# Editing a minibinder against a UPF0175 family protein

The target is a UPF0175 family protein from Cyanobacteriota, or possibly one domain of it.

Target sequence: MSLVISEDLAKASGFSENELFLEIVLMLFQQNKISLGKASELVGLHRMQFQKLLADREICVHYDVNDFQDDLDNIREIK

Starting 80-residue binder: MSEEVDQFLRDREEVVAAFARTIERRGSRAPEATKQNAAQYLKFLIMIVDMLLEDEPNDEGLLGYRERFSSMLERVRAVQ

Computed backbone of the complex, before any changes:
């Protein structure tokens, strides 16, 4: 099943189809309907790029112990 | 400090700096949860830098990151 966005909606919004899709993904993320990982996957951005986008949009991003553990593992592999 | 460690820290600095700028711009209207999330991120980054400093205590780059993360944490916590 796919979502079709009407030409009238796209023109009224002033957004391209990709921009509208991004706004939908951001809305779903803010409503806790999808995870950070799923949201970044849907918009085709690396996790760090997506976090920068969220910060620029003033959208709260959680950084928890799991994220910290992942960072520790990554830094140890680099060393 | 290796280039890979520097890139790791630089990427995360860019993210947390964007959060800090947003929180400062909003001032008293910044949600408490947003401030706490940013503070937690900064505290974890400082812990990573301190772990790296155990191996290289006088690395100028690492000390720079520690100072900047600490300064950002103070600024985020000072927002009323």

The target site comprises two helical stretches, around M48 to A55 and F68 to I78, and an intervening loop containing E58 to Y63. The binder faces it with helices 1 and 2.

Every structure and change in binding here is computed, not measured. Each variant edits the baseline, the best binder so far, and is compared with it.

## F44V

Problem: Binder F44, in helix 2, rests against target Y63 and F68. Would we regret ordering F44V?

Solution: Probably; predicted binding gets worse, and the baseline stays. No reliable pose emerges, but valine may be too short to replace the ring.

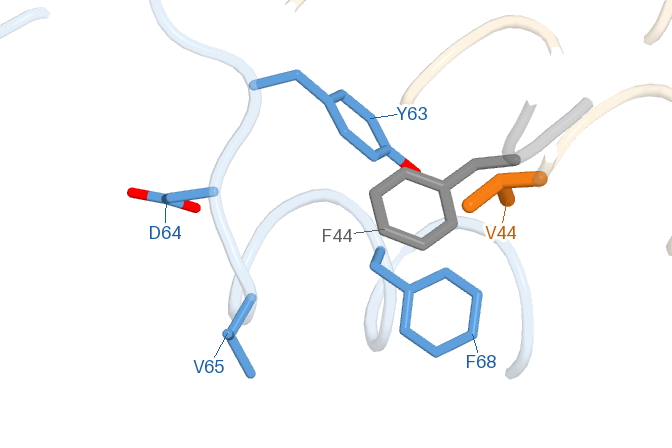
F44V beside target Y63 and F68, with the old side chain gray, the new one orange and target residues blue. These views use one predicted model apiece and draw its polar contacts as dashes; some don't hold up in repeat predictions, and the text doesn't count them.

## F19N and M72L

Problem: Binder F19, in helix 1, touches target A55 and V61, while M72, in binder helix 3, has no lasting target contact. Are F19N and M72L good or bad for binding?

Solution: Very good, by prediction, and both enter the baseline. N19 meets target C60 and hydrogen-bonds to the V61 backbone. A polar partner plausibly suits this loop, though neither edit is tested alone.

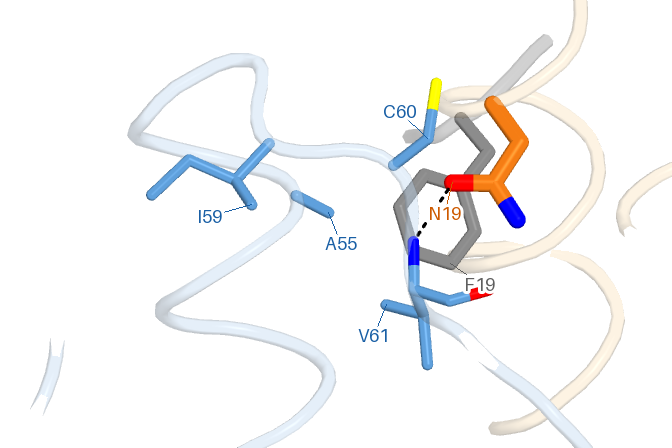
F19N beside target A55, C60 and V61.

## I23R and N37R

Problem: Binder I23 (helix 1) touches target C60, and binder N37 (helix 2) meets target H62 and Y63, bonding to the latter's backbone. Compared with the baseline, do I23R and N37R improve binding?

Solution: No, predicted binding declines sharply, and both are dropped. The binder cannot be confidently placed; perhaps one or both arginines crowd the loop.

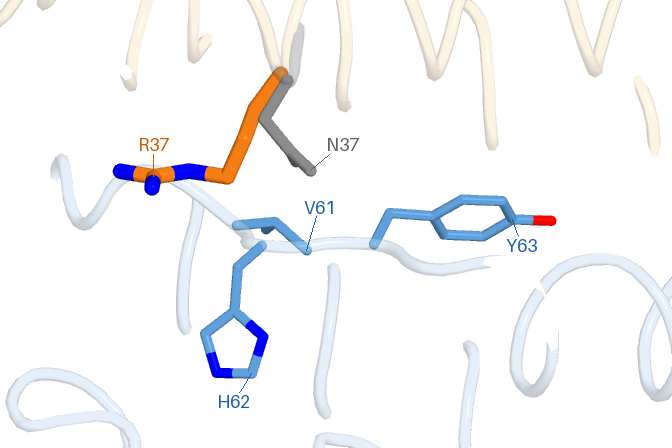
N37R beside target H62 and Y63.

## N19M and F44I

Problem: Binder N19 engages target C60 and V61, while binder F44 lies against target Y63 and F68. Is the binder improved by N19M with F44I?

Solution: It appears not; modelled binding worsens greatly, and neither is kept. The pose is uncertain, so losing the amide, the ring or both could be responsible.

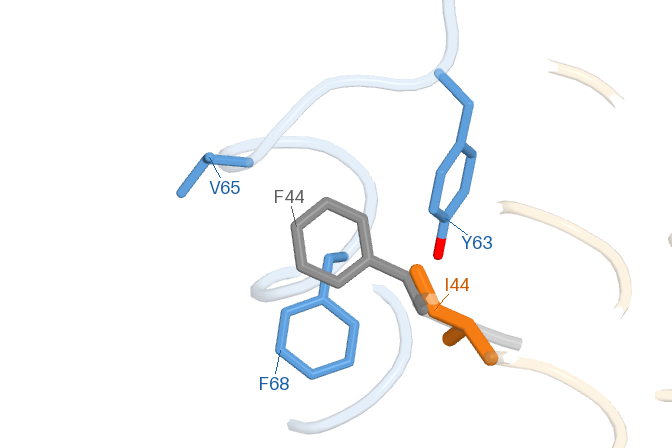
F44I beside target Y63 and F68.

## A38Q

Problem: Binder A38, in helix 2, makes no consistent target contact. Is A38Q an order we would regret?

Solution: No, it improves predicted binding and joins the baseline. Q38 reaches target C60 and hydrogen-bonds to the V61 backbone, while binder N19 loses its bond there. Glutamine's length and polar tip probably let helix 2 grip the loop.

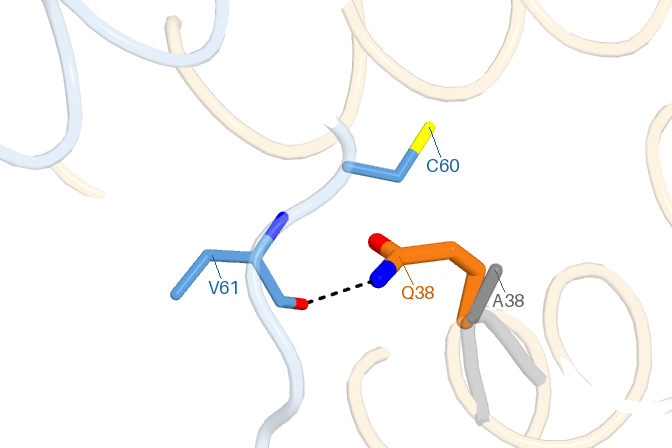
A38Q beside target C60 and V61.

## D11F

Problem: Binder D11, in helix 1, touches target M48 and forms a salt bridge with target K52. Good or bad for binding: D11F?

Solution: Very bad, as computed, so D11 stays. Phenylalanine only grazes target M48, apparently giving up a charge pair for little packing.

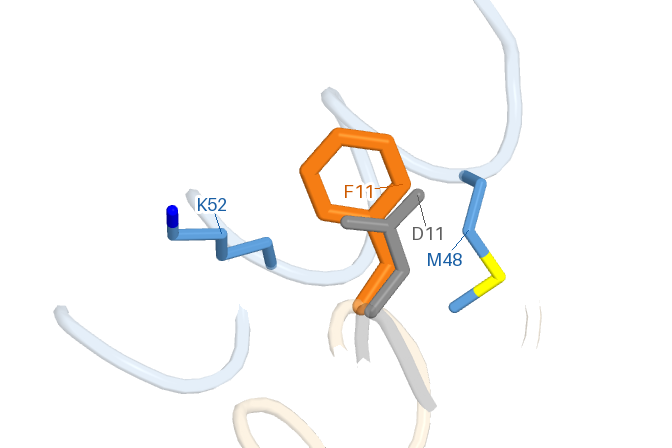
D11F beside target M48 and K52.

## E4K and N19Y

Problem: In binder helix 1, E4 touches target I78 and N19 touches target C60. Does the variant with E4K and N19Y bind better than the baseline?

Solution: No, predicted binding falls steeply, and the pair is rejected. K4 still meets target I78, while Y19 touches target A55 and bonds to the I59 backbone. Binder D11 loses its salt bridge. The bulky ring may shift the helix, though two edits are involved.

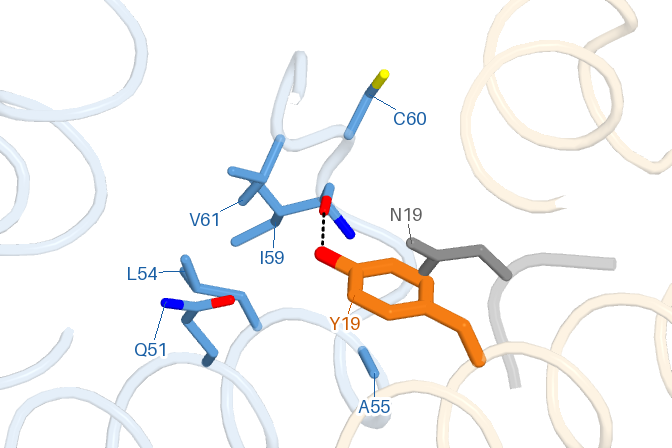
N19Y beside target A55, I59 and C60.

## E4K

Problem: Binder E4 lies against target I78. Is the binder improved by E4K alone?

Solution: It appears not; predicted binding is about the same, and E4 stays. Lysine keeps that contact, so charge seems unimportant here. This points to N19Y as the cause of the previous loss.

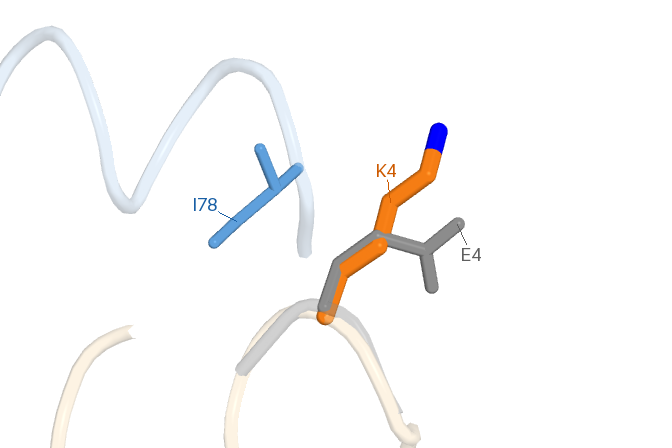
E4K beside target I78.

## Q38T

Problem: Binder Q38 touches target C60 and bonds to the V61 backbone. Would we regret ordering Q38T?

Solution: Probably; modelled binding gets worse, so Q38 remains. Threonine makes no lasting contact and is presumably too short, although binder N19 regains its bond to target V61.

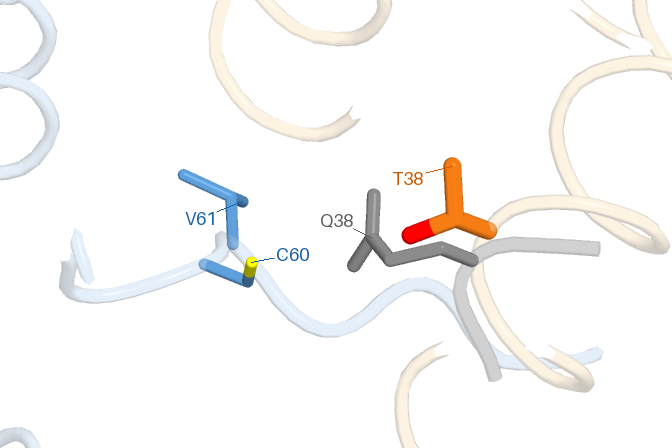
Q38T beside target C60 and V61.

## V16A and N19E

Problem: In binder helix 1, V16 has no regular target contact and N19 touches target C60. Are V16A and N19E good or bad for binding?

Solution: Good, by prediction, and both are carried forward. A16 makes no steady contact either. E19 lies against target C60 and Y63, hydrogen-bonding to Y63 and the V61 backbone, while binder Y41 gains a bond to target D71. This network may explain the gain, but V16A could contribute.

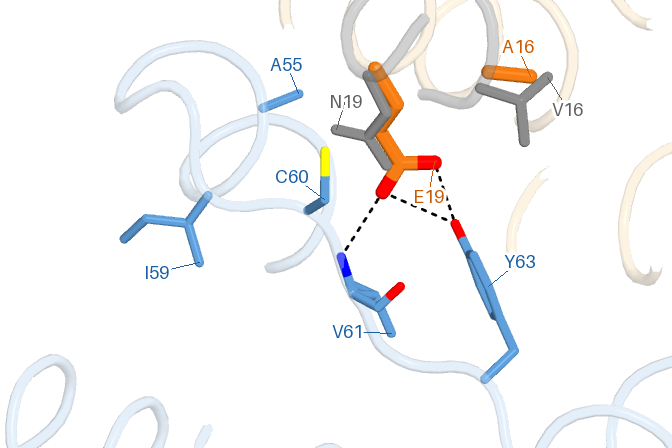
N19E and V16A with target C60, V61 and Y63.

## D11S and E19Q

Problem: Binder D11 pairs with target K52, and binder E19 bonds to target V61 and Y63. Against the baseline, do D11S and E19Q improve binding?

Solution: No, computed binding declines greatly, and both acids stay. S11 only brushes target M48, while Q19 shifts to target A55 and the I59 backbone. Either the lost salt bridge or the lost loop bonds could account for it.

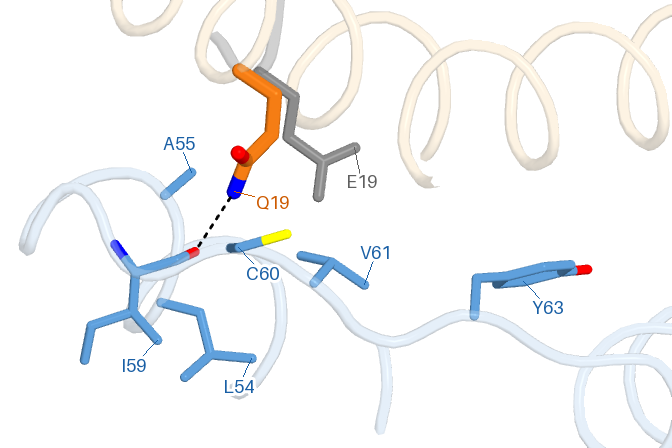
E19Q beside target A55, I59, V61 and Y63.

## E19M

Problem: Binder E19 touches target C60 and bonds to V61 and Y63 in the same loop. Is the binder improved by E19M?

Solution: It appears not; predicted binding is far worse, and E19 stays. Methionine nestles among target L54, A55, I59, C60 and V61 without hydrogen-bonding. Greasy contact seems a poor substitute for polar bonds here.

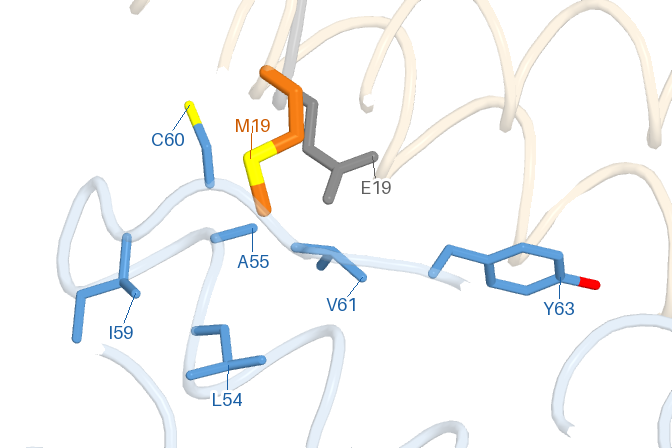
E19M beside target L54, A55, I59, C60 and V61.

## V15A and N37D

Problem: Binder V15 (helix 1) sits among target M48, Q51 and K52, and binder N37 meets target H62 and Y63. Would we regret V15A with N37D?

Solution: Probably; expected binding gets much worse, and neither is kept. A15 scarcely reaches target M48 and Q51, while D37 retains only the bond to the target's Y63 backbone. Lost packing at either position may be to blame.

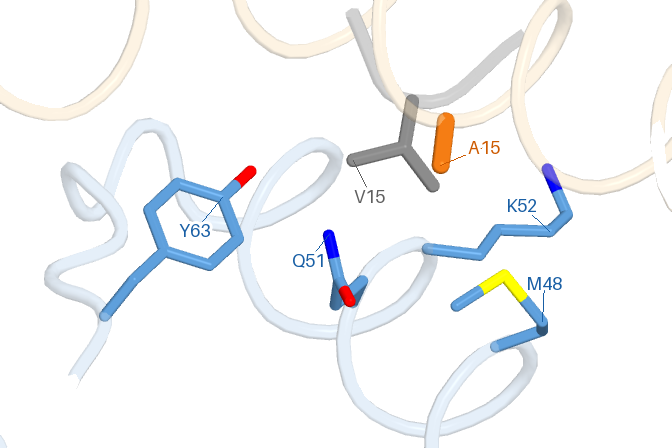
V15A beside target M48, Q51 and K52.

## R25Y

Problem: Binder R25, in helix 1, forms a salt bridge with target E58. Good or bad for binding: R25Y?

Solution: Bad, as modelled, so R25 remains. Tyrosine touches target E58 but cannot offset its charge, a likely cost. Binder D11 also loses its salt bridge.

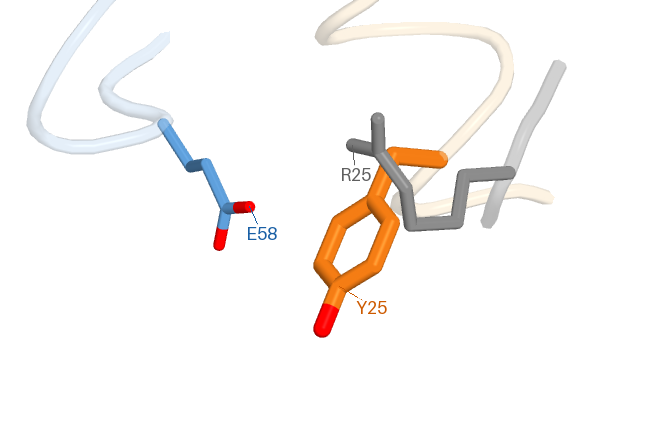
R25Y beside target E58.

## I23V and F44H

Problem: Binder I23 now only grazes target C60, and binder F44 contacts target F68, D71 and L72. Do I23V and F44H improve on the baseline?

Solution: No, predicted binding is on a par, and the baseline stands. V23 remains marginal, while H44 touches target F68 and L72 and hydrogen-bonds to D71 between them. Histidine's flat ring may fit where branched valine and isoleucine do not.

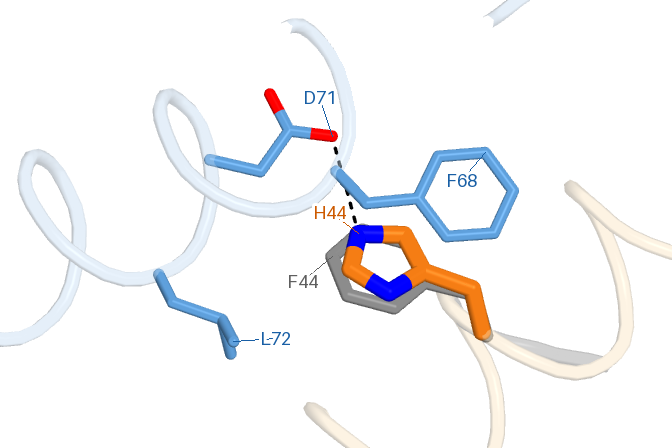
F44H beside target F68, D71 and L72.

## R26H and Q38W

Problem: Binder R26 (helix 1) and Q38 bond to the target backbone at E58 and V61, respectively. Is the binder improved by R26H with Q38W?

Solution: It appears not; computed binding worsens sharply, and both are discarded. With no dependable pose, we can only suspect that tryptophan crowds the loop or histidine falls short of it.

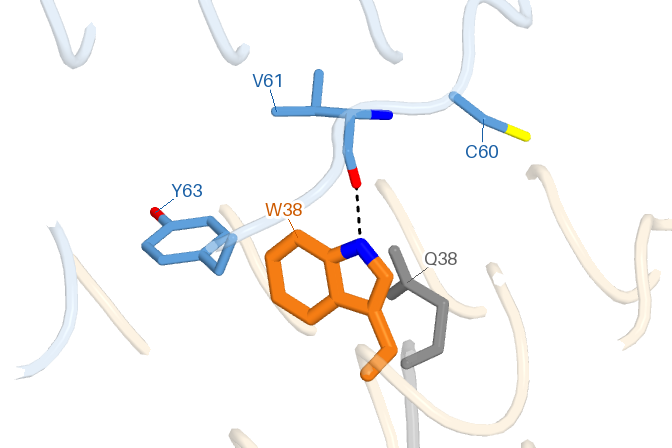
Q38W beside target C60, V61 and Y63.

## Q38T in the presence of E19

Problem: Binder Q38 now shares the target's V61 backbone with binder E19. Would we regret Q38T in this setting?

Solution: Probably; predicted binding gets far worse, so Q38 stays. T38 only skims target C60, and binder E19 loses its hold on target Y63. Glutamine may therefore help position the loop for that glutamate.

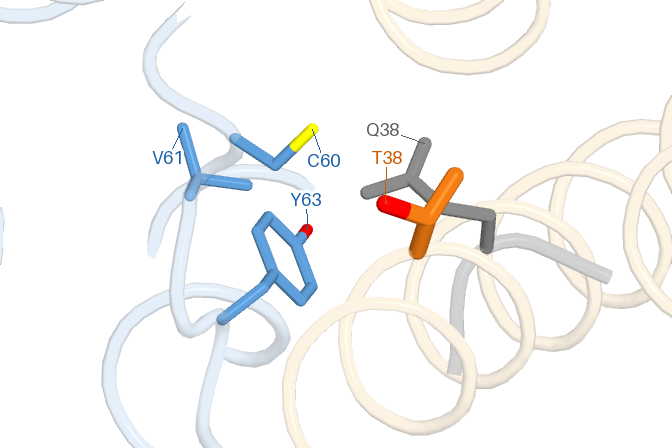
Q38T beside target C60, V61 and Y63.

## T22R and Q40K

Problem: Binder T22 (helix 1) touches target E58 and C60, and binder Q40 (helix 2) touches target F68. Are T22R and Q40K good or bad for binding?

Solution: Very bad, by prediction, and the baseline holds. The complex cannot be reliably modelled, so contacts offer no explanation.

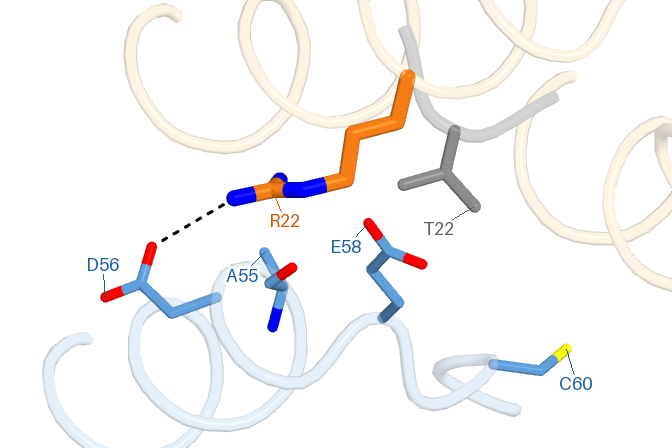
T22R beside target E58 and C60.

## What this target wants

The best design carries V16A, F19E, A38Q and M72L, and is predicted to bind far better than the start.

Final sequence: MSEEVDQFLRDREEVAAAEARTIERRGSRAPEATKQNQAQYLKFLIMIVDMLLEDEPNDEGLLGYRERFSSLLERVRAVQ

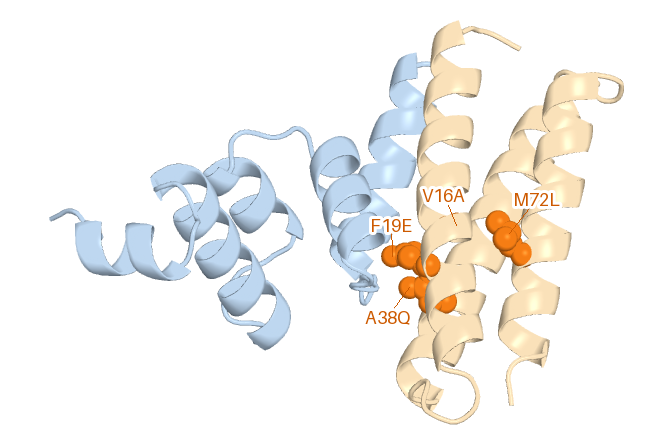
The final complex, with the target pale blue, the binder pale orange and side chains that differ from the start as orange spheres.

At the target's loop, the predictions favor polar side chains that reach the V61 backbone: glutamate at binder position 19, which also bonds to target Y63, and glutamine at 38. Variants with methionine or an aromatic ring at 19, or a short or very bulky residue at 38, fare worse.

Around the loop, they favor keeping the charge pairs of binder D11 with target K52 and binder R25 with target E58, plus a flat ring at binder position 44 against target F68. Binder position 4 tolerates either charge. Paired edits suggest, less firmly, keeping binder V15 and N37 and avoiding arginine at 22, 23 and 37.